# An antibody Fv against a bacterial NYN domain-containing protein

The binder covers a surface of a bacterial NYN domain-containing protein where a largely hydrophobic strand runs beside a helix bearing valine, methionine and tyrosine side chains. Charged residues, many of them acidic, border this patch. The binder is an antibody Fv with a heavy chain (HC) and a light chain (LC), each numbered sequentially along its sequence. Residues labelled HC or LC are the binder's, and unlabelled ones are the target's.

Target sequence: MKEKEKIALFIDADNAPASKIDKVLSELARHGVVNIRKAYGNWKNPSLKPWEDALHEFAIQPVQQFDLAKGKNTTDMALVIDVMDVLYTKDVDVICLVSSD

Starting design: VH: EVQLVESGPALVKPTQTLTLTCSFSGFSLNTNGEHVSWIRQPPGKALEWLALILHLLRSDYITYSSSLKTRLTISKDTSKSQVVLTMTNMDPVDTATYYCARPYNQGMMLRGGFRLWGRGTLVTVSS VL: QPVLTQPPSASGTPGQRVTISCSGSSSFIRRNRFSWYQQVPGTAPKLLIYGNNRRPSGVPDRFSGSKSATSASLAISGLQSEDEADYYCAAPSRGRDSFVVFGGGTKLTVL

All structures here are predictions, and every change in binding is a model's assessment of a predicted interface rather than a measurement.

In the starting design, HC CDR-H3 forms backbone hydrogen bonds with the target strand at I95 and L97. CDR-H2 covers the helix at L79, V80 and V83, with HC R58 making salt bridges to D12, D76 and D101. The LC meets E5, Y88 and D93. Each mutant is made from, and compared with, the best design so far, called the working design.

## 1. HC S59->K

HC S59->K, in CDR-H2, ranks worse. The serine has no lasting contact with the target, and the model cannot place the lysine mutant reliably. Contacts therefore do not explain the loss, though a longer, charged side chain may disturb the loop beside HC R58.

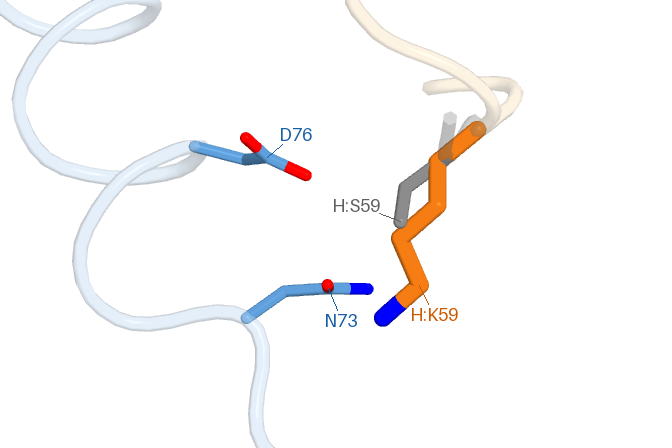
HC S59->K near target N73 and D76, with the old side chain gray, the new one orange and target residues blue. Throughout, dashed lines are the polar contacts of just the one model drawn; the text follows the consensus of the predictions, so the two can differ.

## 2. LC R33->Y

With LC R33->Y in CDR-L1, the design ranks far worse. The arginine lies against D93, while the tyrosine mutant has no dependable binding geometry. A plausible reading is that this acidic spot suits a flexible, positive side chain more than a neutral ring.

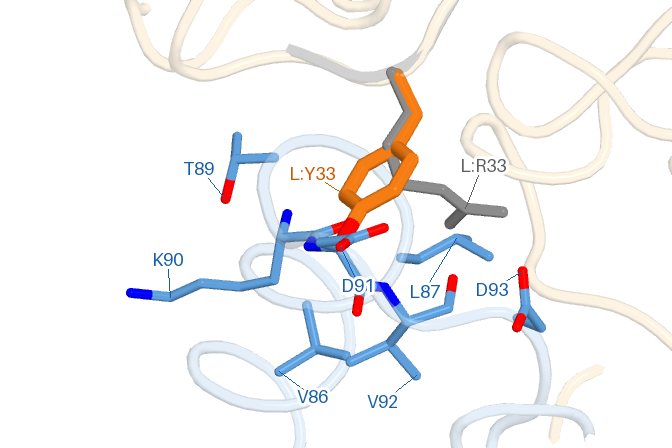
LC R33->Y laid onto the earlier design's pose, near target K90, D91, V92 and D93.

## 3. LC R96->N

The CDR-L3 replacement LC R96->N leaves the ranking about the same. The arginine only grazes M84, and the asparagine makes no persistent contact. Although LC Y50 gains a hydrogen bond to E5, there is no net benefit, and the arginine stays.

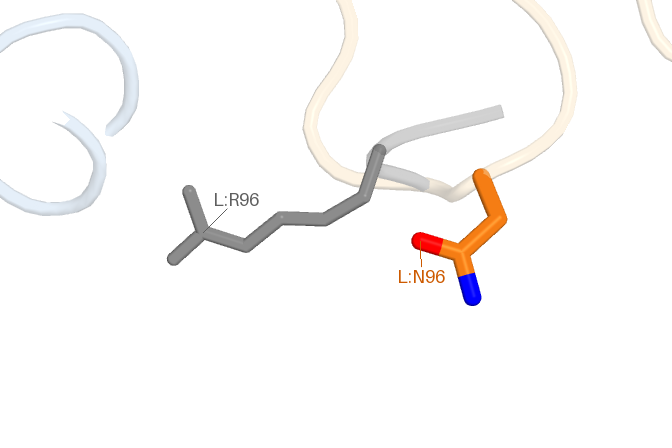
LC R96->N with the old binder laid onto the new pose and no target residue close enough to draw.

## 4. LC R54->T

LC R54->T ranks worse. This CDR-L2 arginine rests against E5, near the target's N-terminus, and the threonine mutant's placement is uncertain. Threonine may simply be too short to reach this edge of the site.

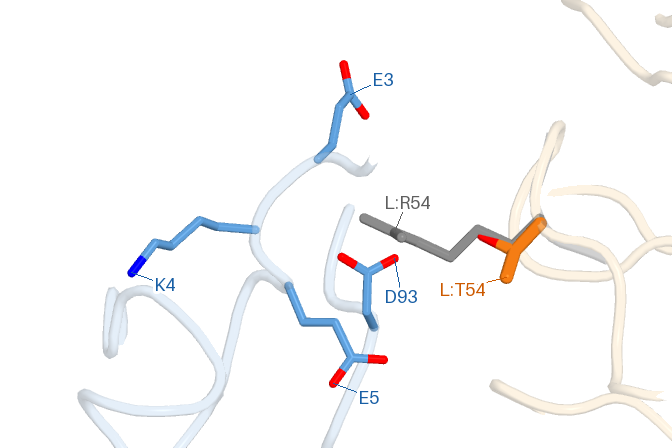
LC R54->T laid onto the earlier design's pose, beside target E3, K4, E5 and D93.

## 5. HC L57->G

The mutant carrying HC L57->G in CDR-H2 ranks worse. The leucine fits against D12, D76 and L79, and with glycine the model finds no trustworthy arrangement. Removing the side chain probably both empties that space and loosens the loop.

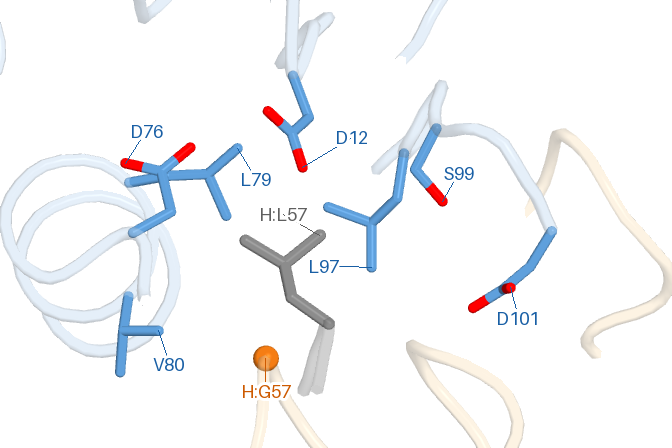
HC L57->G among target D12, D76, L79, V80 and L97.

## 6. HC G112->P

HC G112->P ranks better and becomes the working design. The CDR-H3 glycine has no regular partner on the target, whereas proline brushes L87 and D93. Such light contact suggests that some of the gain comes from the backbone: proline may steady the loop just after the stretch that pairs with the target strand.

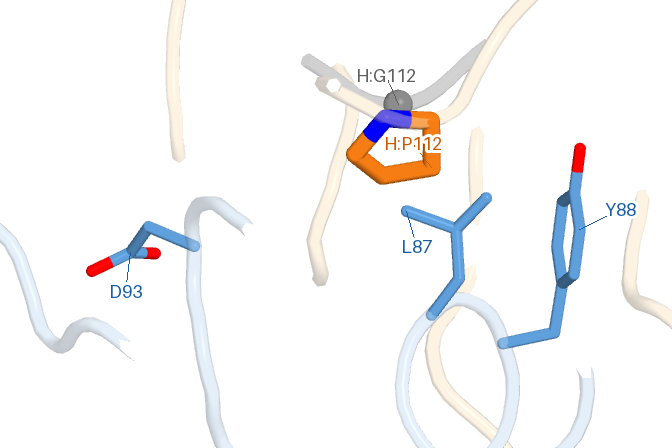
HC G112->P near target L87, Y88 and D93.

## 7. LC R54->F

LC R54->F ranks level with the working design and is not kept. In this background the arginine forms a hydrogen bond to the K4 backbone and a salt bridge with D93. Phenylalanine instead lies across E3, K4, E5 and D93. LC Y50 and LC N53 gain hydrogen bonds to E5 and E3 respectively, HC Y61 reaches M84, and HC L56 loses V83.

Broad contact appears to compensate for the lost charge. Together with the threonine result, this suggests that reach matters more here than a positive side chain.

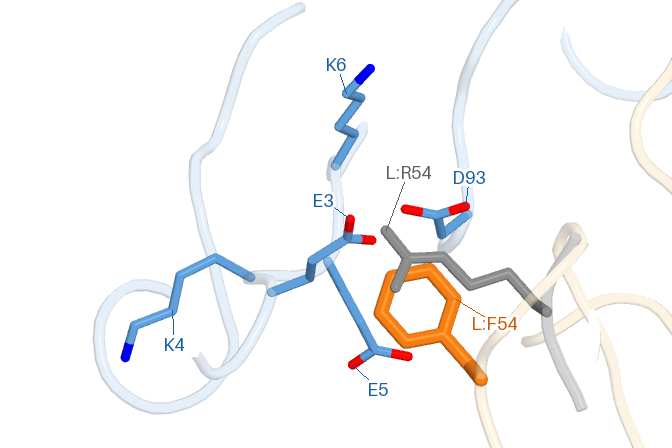
LC R54->F beside target E3, K4, E5, K6 and D93.

## 8. HC G33->L

Introducing HC G33->L in CDR-H1 gives a design that ranks better, and it is carried forward. Where glycine makes no sustained contact, leucine lightly touches V83, I95 and L97, although HC L110 no longer rests against I95. The leucine likely helps cover the nonpolar space between the target's helix and strand.

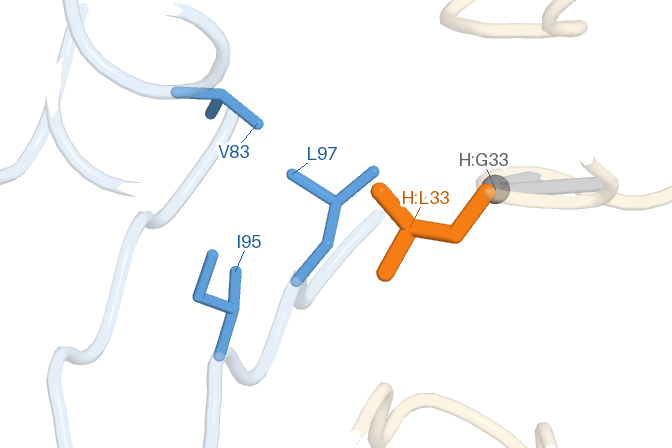
HC G33->L facing target V83, I95 and L97.

## 9. HC L56->F, LC R55->K, LC R94->Y and LC F99->W

Together, HC L56->F, LC R55->K, LC R94->Y and LC F99->W rank about the same, and none is adopted. HC F56 keeps the leucine's contact with V80 but exchanges V83 for L79 and L97. LC position 55 stays off the target with either residue.

In CDR-L3, LC Y94 leaves the arginine's partner T89 to lie against M84, D85 and Y88, with a hydrogen bond to the M84 backbone. LC W99 moves from Y88 to M84. Elsewhere, HC L33 settles against L97, HC Y61 against M77 and HC L110 against M84. The larger rings rearrange contact along the helix without a net gain, and their separate effects are unknown.

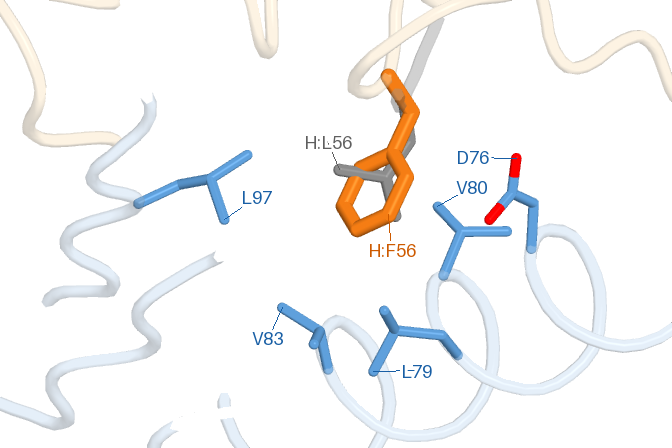
HC L56->F near target L79, V80, V83 and L97.

## 10. HC L57->I, HC R111->G, LC R54->Q and LC R94->Y

The combination of HC L57->I, HC R111->G, LC R54->Q and LC R94->Y ranks worse. HC I57 touches D76 in place of the leucine's D12, L79 and L97. HC G111 gives up the salt bridge with E5 and contact with V94, and only skims D93. LC Q54 trades the D93 salt bridge for contact with K2 and a hydrogen bond to the E3 backbone. LC Y94 leaves T89 and just reaches Y88.

The binder also shifts. HC L33 sits more fully against I95 and L97, but LC P92 loses Y88, and LC R33 leaves K90 and approaches the like-charged K6. The lost salt bridges and nonpolar contacts could each contribute, so no single replacement can be blamed.

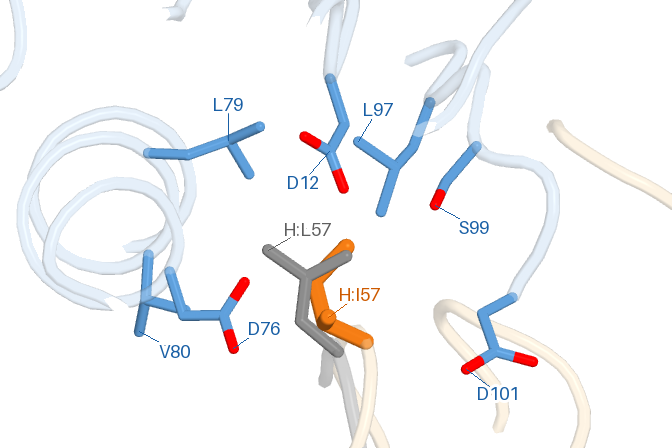
HC L57->I among target D12, D76, L79 and L97.

## 11. HC Y61->T

HC Y61->T makes little difference to the ranking. The CDR-H2 tyrosine has only glancing contact with T74 and V80, and threonine retains that with V80, while HC N32 loses L97. The ring seems to contribute little in this background, but it remains in the working design.

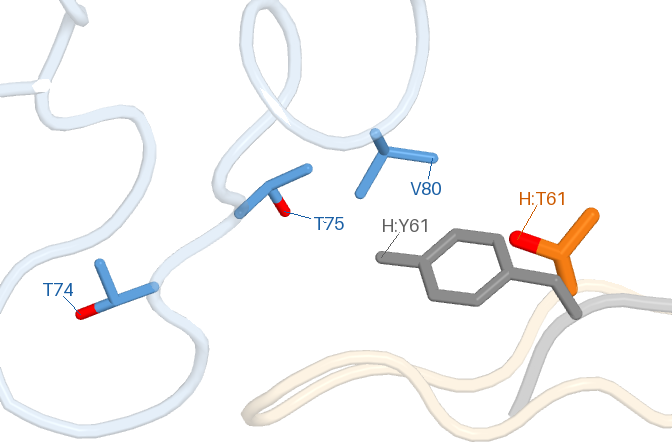
HC Y61->T near target T74, T75 and V80.

## 12. LC P92->Y

The ranking is essentially unchanged by LC P92->Y in CDR-L3. Both residues sit against Y88, and HC H35 gains a hydrogen bond to that same target tyrosine. Either ring apparently serves, and the proline is retained.

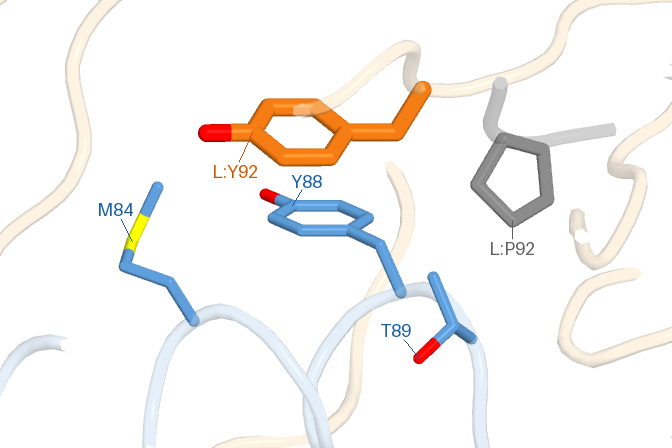
LC P92->Y near target M84, Y88 and T89.

## 13. HC M108->I

HC M108->I ranks better and joins the working design. Methionine and isoleucine both rest against C96, so the contact partner does not explain the gain. Isoleucine is less flexible and, being beta-branched, favors an extended backbone, which may suit a stretch of CDR-H3 running along a target strand.

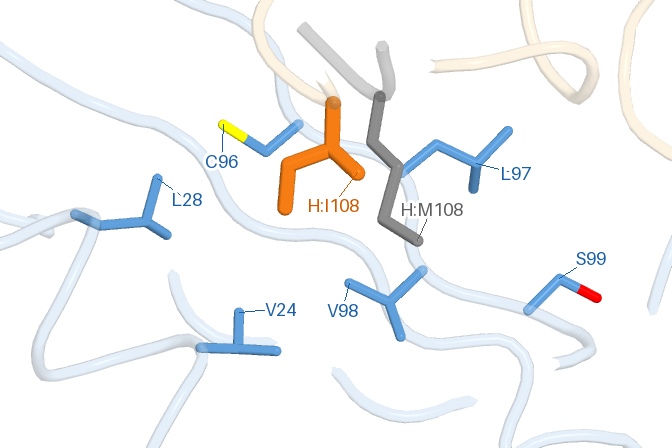
HC M108->I near target V24, L28, C96 and L97.

## 14. HC S59->I

With HC S59->I, the mutant ranks worse. Neither residue holds a contact with the target, but neighboring HC R58 loses its salt bridge with D12. Since lysine also does poorly here, the likely lesson is that larger side chains upset this part of CDR-H2.

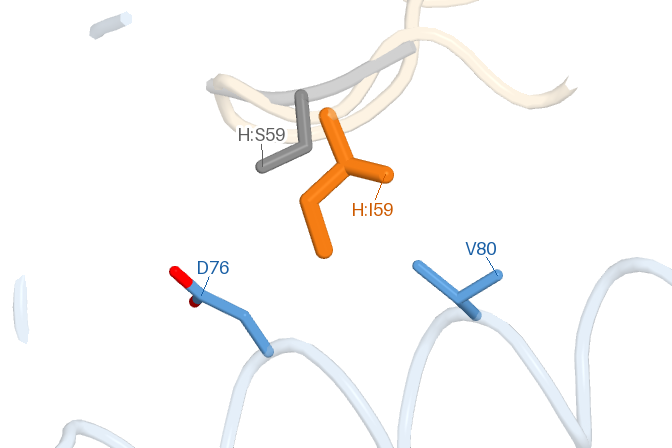
HC S59->I near target D76 and V80.

## 15. HC N32->D, HC L56->I, LC R31->K and LC R54->F

The mutant combining HC N32->D, HC L56->I, LC R31->K and LC R54->F ranks better, and all four are carried forward. HC D32 touches L97 as the asparagine does. HC I56 keeps V80 and V83 and swaps L97 for M84, concentrating on the helix. LC position 31 engages the target with neither residue. LC F54 gives up the D93 salt bridge and spreads over E3, K4, E5 and D93.

HC Y61 gains contact with M84 as HC L54 loses it, and LC N53 gains a hydrogen bond to E3. LC R33 loses its hydrogen bond to the K90 backbone and comes near the positive K6. LC R54->F is neutral alone in mutant 7, so the gain may come from the other replacements or from their combination with it in this background.

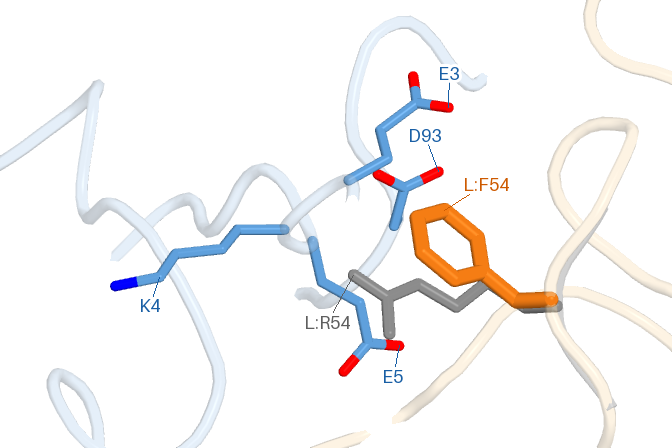
LC R54->F with the old binder laid onto the new pose, beside target E3, K4, E5 and D93.

## 16. LC R94->K

LC R94->K ranks on a par with the working design and is set aside. Lysine keeps contact with T89 but lacks the arginine's hydrogen bond to the T89 backbone and its salt bridge with D91. These polar interactions seem to add little, perhaps because water competes for them.

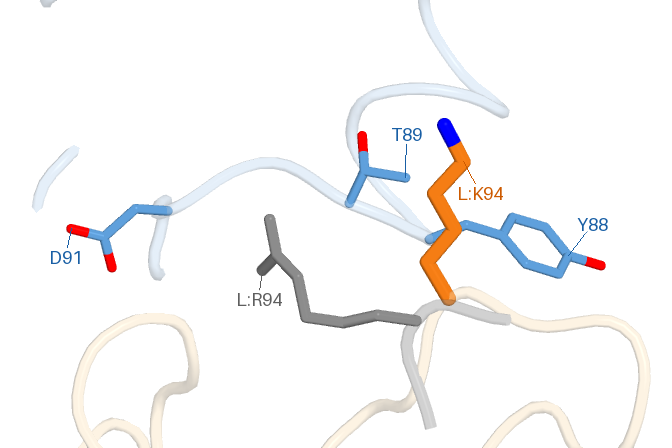
LC R94->K near target Y88, T89 and D91.

## 17. LC N53->S

After LC N53->S in CDR-L2, the ranking stays about where it is. The asparagine's hydrogen bond to E3 disappears, and serine finds no new partner. That bond to a loop near the target's terminus looks dispensable, though the asparagine stays.

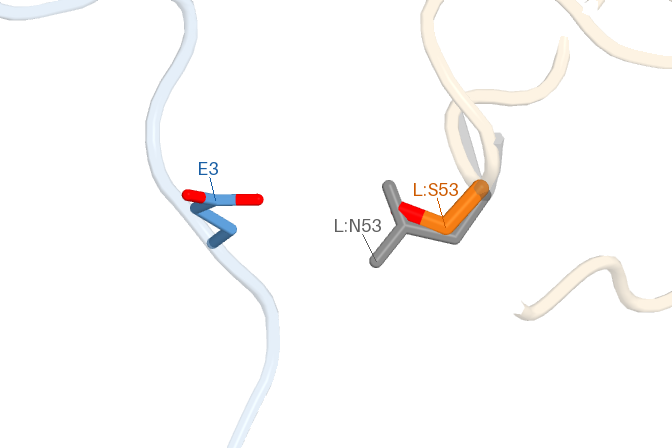
LC N53->S near target E3.

## The final design

The best design overall is mutant 15, which ranks far better than the start and has a confidently predicted interface. It carries HC N32->D, HC G33->L, HC L56->I, HC M108->I, HC G112->P, LC R31->K and LC R54->F.

Final sequence: VH: EVQLVESGPALVKPTQTLTLTCSFSGFSLNTDLEHVSWIRQPPGKALEWLALILHILRSDYITYSSSLKTRLTISKDTSKSQVVLTMTNMDPVDTATYYCARPYNQGIMLRPGFRLWGRGTLVTVSS VL: QPVLTQPPSASGTPGQRVTISCSGSSSFIRKNRFSWYQQVPGTAPKLLIYGNNFRPSGVPDRFSGSKSATSASLAISGLQSEDEADYYCAAPSRGRDSFVVFGGGTKLTVL

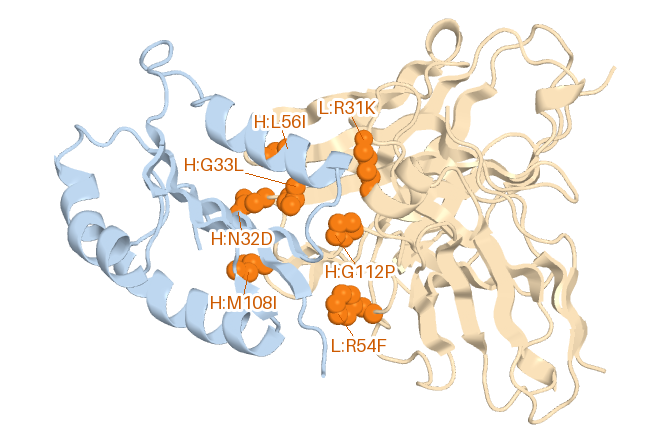
The whole final complex, with the target pale blue, the binder pale orange and side chains that differ from the start as orange spheres.

## What this target wants from a binder

The predictions favor aliphatic cover over the target's strand and helix: HC L33 on I95 and L97, HC I108 on C96, HC L57 on L79 and L97, and HC I56 on V80, V83 and M84. HC M109 extends that cover to L28, H31 and V94. HC L110 pairs with the I95 backbone, and proline is preferred to glycine at nearby HC position 112.

At the acidic borders, the modelled interface relies on HC R58 with D12 and D76, HC R111 with E5, and LC R33 with D93, although only the last is tested alone. LC position 54 appears to need a side chain with reach, either arginine or phenylalanine. HC position 61 and LC positions 53, 92, 94 and 96 tolerate the single replacements tried.

The predictions argue against enlarging HC S59, removing the side chain of HC L57, shortening LC position 54 to threonine and, most strongly, exchanging LC R33 for tyrosine.